# Editing a helical minibinder against a Schistocephalus solidus SH3 domain-containing protein

An arginine sits in a loop at this site, offering a positive charge and a long side chain to pack against, alongside a patch of hydrophobic residues. The target is an SH3 domain-containing protein from Schistocephalus solidus, and the binder has 93 residues. All structures and outcomes here are computed predictions, with no experimental check.

Target sequence: MYNRLQSEKNEGVVPFCSRVFPVPVNAIAVKSRTPSLFATDQLKVEEGVEVVVQKILRNGFCEAIRKDTKALGFLPINYLKFAL

Starting binder: MMSKEEEKRFKEFLRRMIRNVERLLEGEIGEAMAEERDALKQEIQEQIDKGEGAFDVLRAFLMALEEVLKSGDYKEDLRFLLENLKQMLARLQ

In silico complex, binder last:
Amino acid sequence: MYNRLQSEKNEGVVPFCSRVFPVPVNAIAVKSRTPSLFATDQLKVEEGVEVVVQKILRNGFCEAIRKDTKALGFLPINYLKFAL
Amino acid sequence: MMSKEEEKRFKEFLRRMIRNVERLLEGEIGEAMAEERDALKQEIQEQIDKGEGAFDVLRAFLMALEEVLKSGDYKEDLRFLLENLKQMLARLQ
Repeated sequence: MYNRLQSEKNEGVVPFCSRVFPVPVNAIAVKSRTPSLFATDQLKVEEGVEVVVQKILRNGFCEAIRKDTKALGFLPINYLKFAL
Repeated sequence: MMSKEEEKRFKEFLRRMIRNVERLLEGEIGEAMAEERDALKQEIQEQIDKGEGAFDVLRAFLMALEEVLKSGDYKEDLRFLLENLKQMLARLQ
């Protein structure tokens, strides 16, 4: 569980293999997404928005920060083209 | 921190996922394709249960694939997903 080591401290945290998916990683939204009003932790993006992806979740979401607004939130990874 | 054997399994799972997406883009559909994705998900989960953090990313992309397939017009989404998967494989070459 990659993200279970990230929470309250980074002592002894070893990210999983950065060769495969080197988070944090730059990405670009390939389409727009406006989350449900009830999903307050999800990130709104427009096509072309640049983000920095902080972590990937097993459920197919990622946590990312918009470069333009610094807003942090979750979005489905299929909305992103990663700069791997 | 993947061992050489773990990296080999990771590449094999990744190639299987890529091939499934390619076949979907070629127009293949049906139960056999879904069964292959289910088998892959189970095998990936076994690696995760052993504490292999790298395989979490494969599970995430498989979940993204399944989400994409729920839409009615998914070919463009599949092409972007395929690009991301191929980039991961290229990093291991």

Binder helix 3 meets that arginine, target R58, while helix 4 contacts the strand containing target L80 to F82. Edits always refer to the binder, and each variant is compared with the parent sequence, the best design so far.

## A54L, V57T, R59K, M88Y

Predicted binding is much weaker, and no reliable pose emerges. Binder A54 and V57 originally pack on target F16, V57 and M88 on target F21, and R59 on target R58. Added polarity or bulk may disturb the aromatic contacts, but the edits cannot be separated.

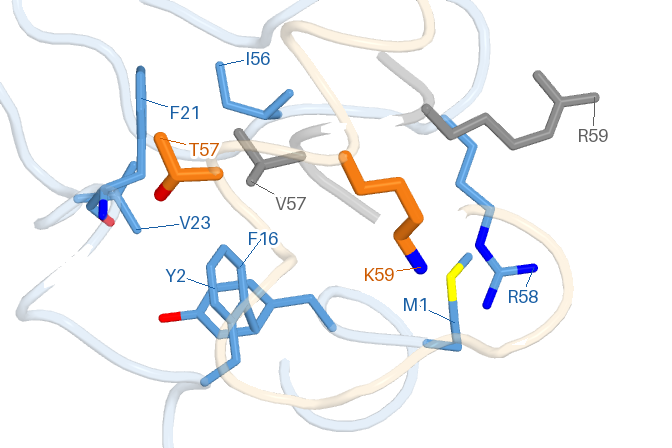
V57T and R59K overlaid on the earlier pose near target F16, F21 and R58, with old side chains gray, new ones orange and target residues blue. Throughout, dashed lines are the polar contacts of just the one model drawn; the text counts only contacts that most of the models share.

## A60T, F61L

This pair is expected to hurt badly. In the parent sequence, A60 lies against target R58 and F61 spans target F21, I77 and F82. Leucine may underfill that patch, or threonine may crowd the loop; the placement is too uncertain to tell.

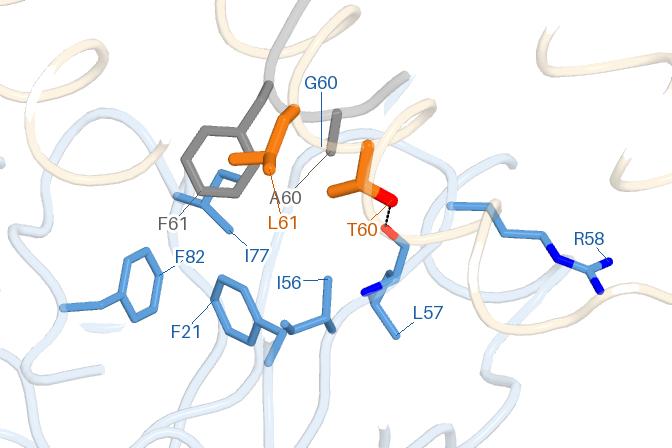
A60T and F61L with target F21, R58, I77 and F82.

## M2S, R91E

These edits are predicted to be damaging. Binder R91 hydrogen-bonds to the backbone of target S18 and R19 and packs on target P22 and L84, whereas glutamate only grazes L84. Binder Q87 also loses its bond to target F82. Since binder M2 merely brushed target V20, the arginine, which can donate hydrogen bonds where glutamate cannot, is the likelier loss.

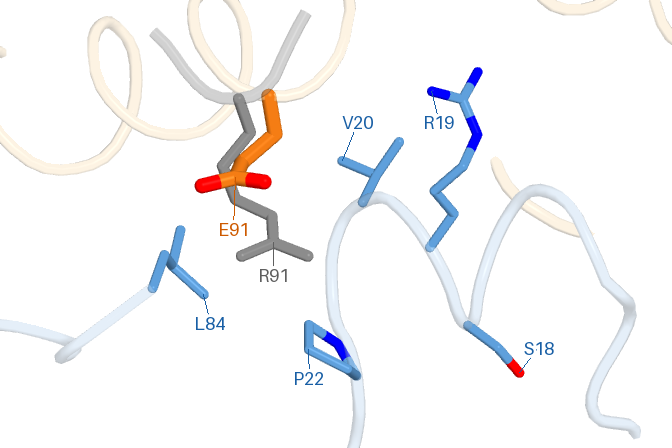
R91E with target S18, R19, P22 and L84.

## V57Y, A60L, F61L, D77E

Expect a far weaker binder, with no dependable pose. The helix 3 edits reshape the packing on target F16, F21, R58 and I77, possibly overcrowding it. D77E keeps the charge that paired with target K31 but lengthens the side chain.

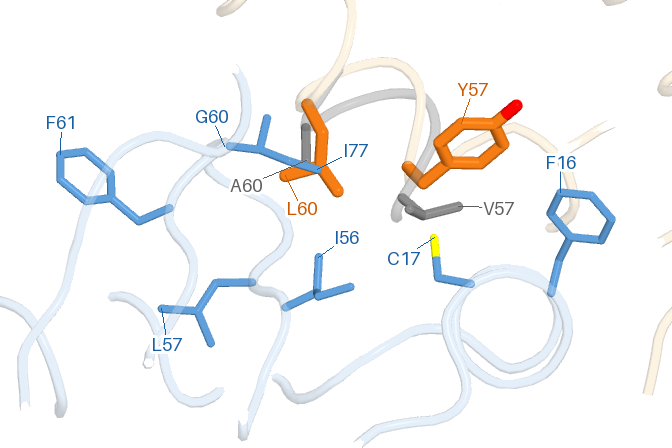
V57Y and A60L with target F16, I56, L57 and I77.

## E83W, N84M, Q87E, R91Y

The set is expected to reduce affinity sharply, and the model cannot settle on a complex. Binder N84, Q87 and R91 all hydrogen-bond to target backbone in the parent sequence, so changing them together probably dismantles that network. Binder E83 only skimmed target K81.

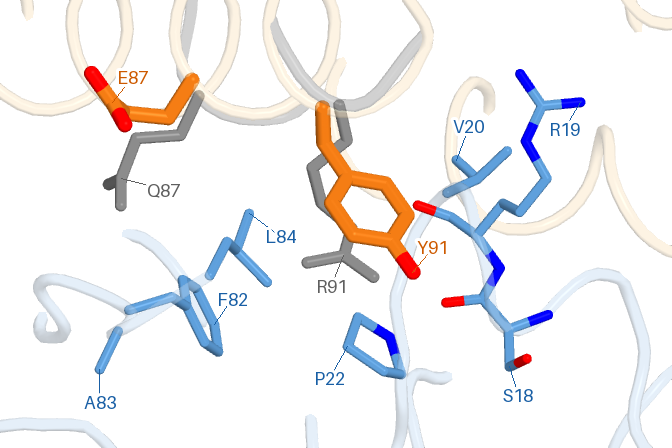
R91Y and Q87E overlaid on the earlier pose near target S18, R19, F82 and L84.

## F10I, I48V, A60G, M63Q

Predicted binding is much weaker. Binder I10 still packs on target V20, Q63 meets target N59 and G60, and position 48 loses only a marginal contact. However, glycine gives up alanine's packing on target R58, and may also destabilize the helix. Binder R59 loses its backbone hydrogen bond and sits near target R58, where the like charges could repel.

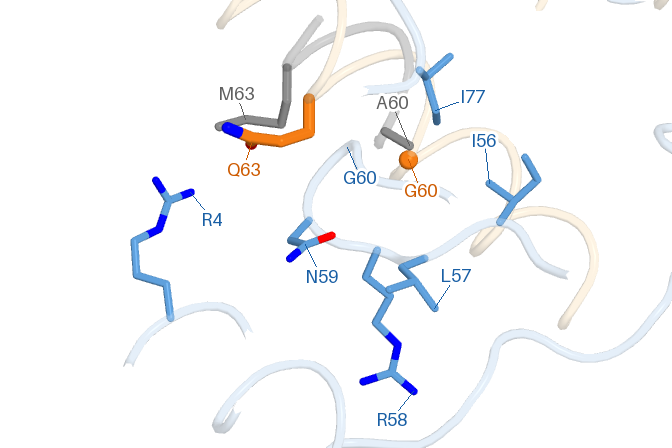
A60G and M63Q with target L57, R58, N59 and G60.

## D56Q, R91E

Together these are predicted to be severely damaging, leaving no trustworthy pose. D56Q removes the charge that paired with target R58. R91E fared less badly alongside M2S, which suggests that losing the salt bridge adds to the cost.

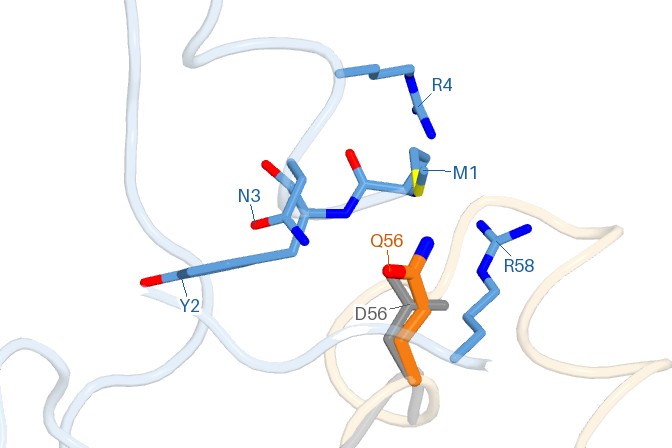
D56Q overlaid on the earlier pose near target R58.

## F80W, R91M

This variant is expected to be a much weaker binder. Binder W80 leaves target V30 for I77 and N78 and bonds to the target L80 backbone, while binder N84 loses its own bond there. Binder M91 packs on target R19, V20 and P22 but forms no hydrogen bonds. Binder A60 and F61 lose packing too, so the new contacts seem a poor trade.

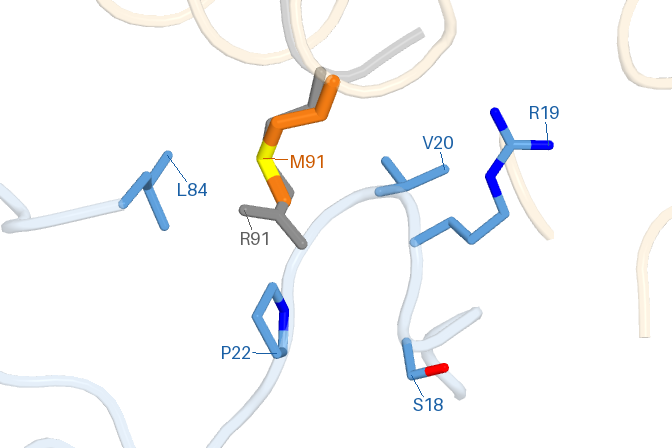
R91M with target S18, R19, V20 and P22.

## V57L, A64Y, D77Q, N84I

The combination is expected to hurt greatly, and its placement is unresolved. V57L enlarges the side chain facing target F16 and F21, and A64Y puts a ring where a methyl met target I77. D77Q removes the charge facing target K31, and N84I the amide suited to bonding with target L80 and F82. Any of them could contribute.

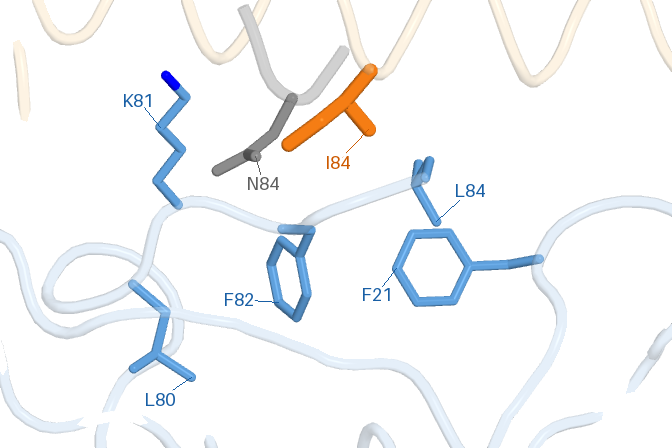
N84I with target L80, K81 and F82.

## E7Q, D56S, F61H, M63Q

Predicted binding is far weaker, with no credible pose. Binder E7 and D56 lose the charges that paired with target R19 and R58. More polar side chains also replace binder F61 on the hydrophobic patch and M63 beside target N59, plausibly compounding the loss.

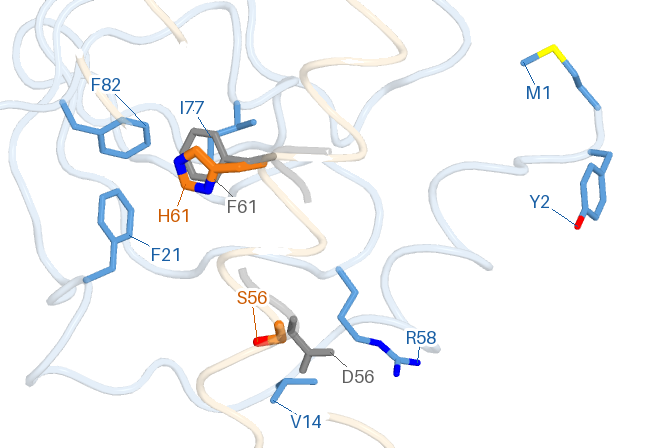
D56S and F61H with target F21, R58, I77 and F82.

## R59E, Q87A

This pair is predicted to be advantageous, and it becomes the parent sequence. Binder E59 still packs on target R58, and A87 on target L84, although both positions lose their backbone hydrogen bonds. The contacts alone do not explain the gain. Replacing a positive charge with a negative one beside target R58 is a reasonable guess at the cause.

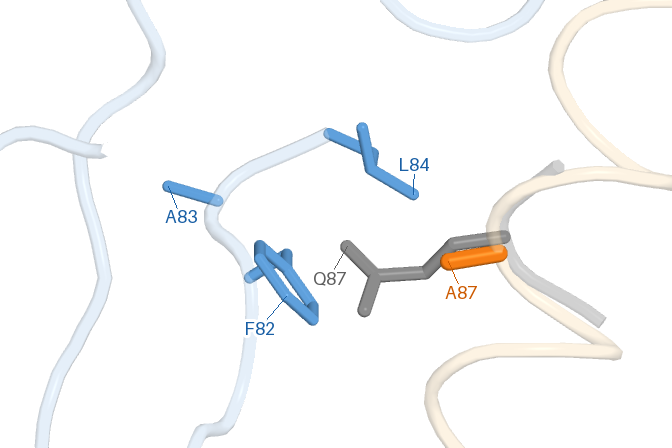
Q87A with target F82, A83 and L84.

## G53I, E59D, V68Y, A87F

These edits are expected to reduce affinity greatly, and the pose becomes uncertain. Three add considerable bulk, facing target V14 and P15, N78, and L84 respectively, which may prevent a close fit. E59D keeps its charge but has less reach toward target R58.

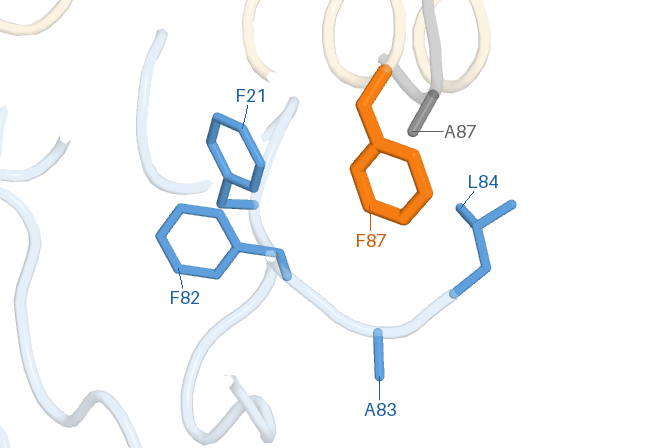
A87F with target F21, F82 and L84.

## A54S, V57L, M63A, F80H

The set is expected to enhance affinity, and all four edits enter the parent sequence. Binder V57 packed only on target F21 in the preceding design; leucine also reaches target V14, V20 and I56. Binder A63 and H80 retain contact with target N59 and V30, S54 sheds marginal contacts, and R91 gains a bond to the target V20 backbone.

Fuller hydrophobic packing is the likeliest explanation, though V57L is never tested alone and did not rescue the variant containing A64Y.

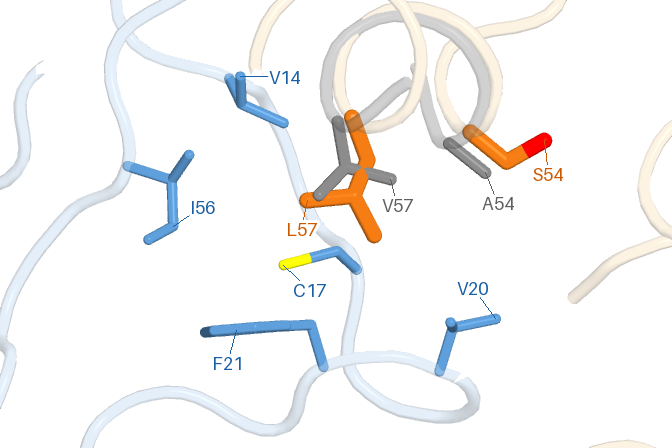
V57L and A54S with target V14, C17, V20, F21 and I56.

## E59R, A60Q

Predicted binding is much weaker, without a reliable pose. In the current parent sequence, E59 forms a salt bridge with target R58. Arginine restores the like charge, while glutamine may be too large for the spot where binder A60 packs.

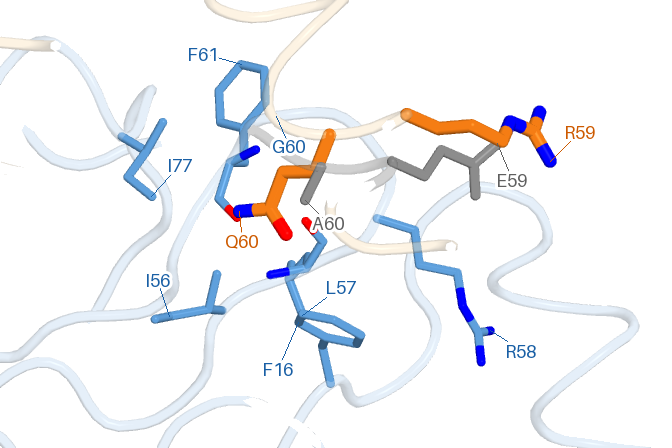
A60Q and E59R with target L57, R58 and G60.

## I48A, E59L, A64P, M88Q

This variant is predicted to be highly damaging. Binder L59 loses the salt bridge and hardly reaches target R58, and binder L57 loses target V14. Binder P64 touches target I77 and N78, but proline probably distorts helix 3. Binder Q88 keeps target V20 and F21 and adds L84, though with a polar group. Position 48 has no stable target contact either way.

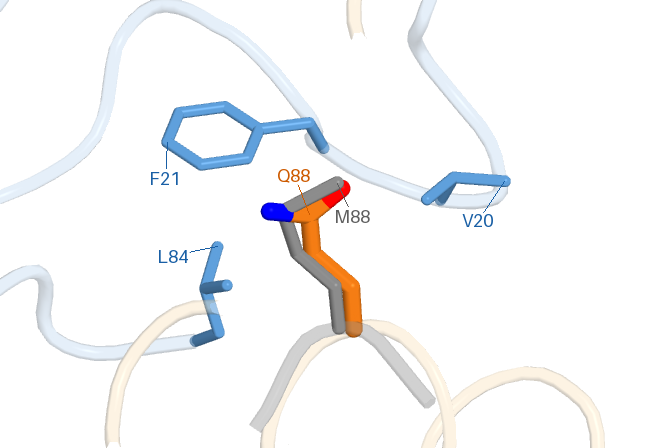
M88Q with target V20, F21 and L84.

## A64V, L92K

The pair is expected to hurt substantially. Valine extends the contact at binder position 64 from target I77 to G60 and N78, but lysine abandons the packing of binder L92 on target R19 and V20. Binder L57 and R91 lose contacts with target V20, and binder E83 its salt bridge with target K81. Valine may wedge the helix outward, or lysine may be repelled by target R19.

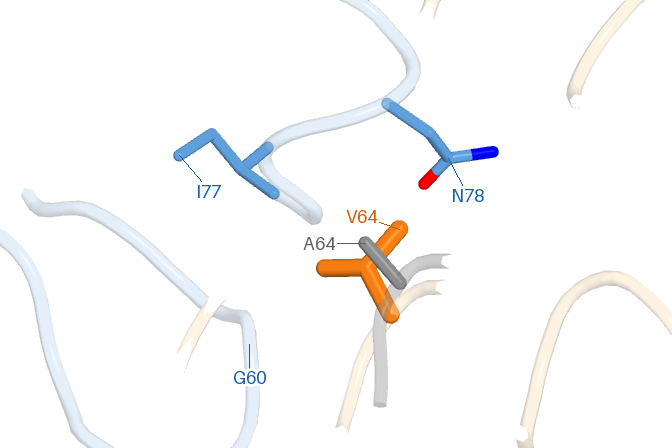
A64V with target G60, I77 and N78.

## Q45M, D77T, E83Q, R91Y

Expect a much weaker binder, with no well-defined pose. Binder D77 and E83 lose the charges that paired with target K31 and K81, and tyrosine is unlikely to reproduce the bonds from binder R91 to target R19 and V20. Binder Q45 only brushed target R58.

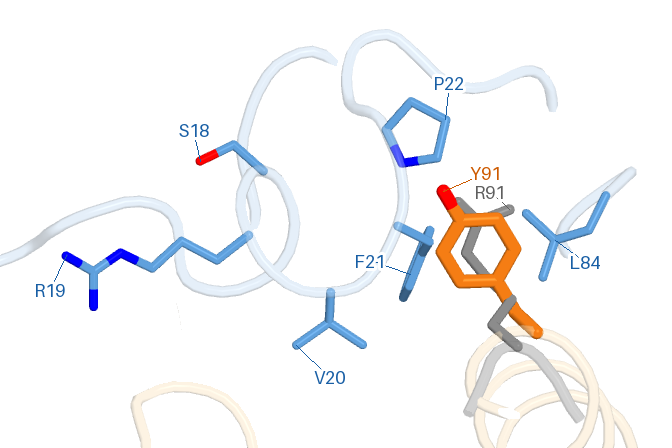
R91Y with target R19, V20, P22 and L84.

## What this target wants from a binder

The best design carries A54S, V57L, R59E, M63A, F80H and Q87A. Its interface is confidently modelled, and its predicted binding is stronger than the starting binder's.

Final binder: MMSKEEEKRFKEFLRRMIRNVERLLEGEIGEAMAEERDALKQEIQEQIDKGEGSFDLLEAFLAALEEVLKSGDYKEDLRHLLENLKAMLARLQ

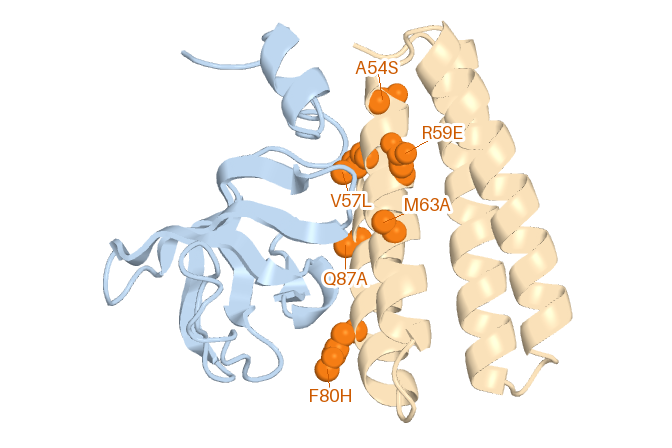
The final complex, with the target pale blue, the binder pale orange and side chains changed from the start as orange spheres.

Every variant combines edits, so preferences at single positions are inferences. The predictions favor a hydrophobic center, with binder L57, F61 and M88 around target F21, and F10 and L92 on target V20. They favor alanine at binder positions 60 and 64, close against target R58 and I77.

Around that center, they favor acidic side chains facing the target's basic ones: binder E59 with R58, E7 with R19, D77 with K31 and E83 with K81, plus binder D56 packed beside target R58. Binder N84 and R91 supply hydrogen bonds to target backbone, whereas position 87 can do without them.

The predictions argue against added bulk at binder positions 60 and 64, proline or glycine at those closely packed helix sites, positive charge beside target R58, and replacing binder F61 or R91.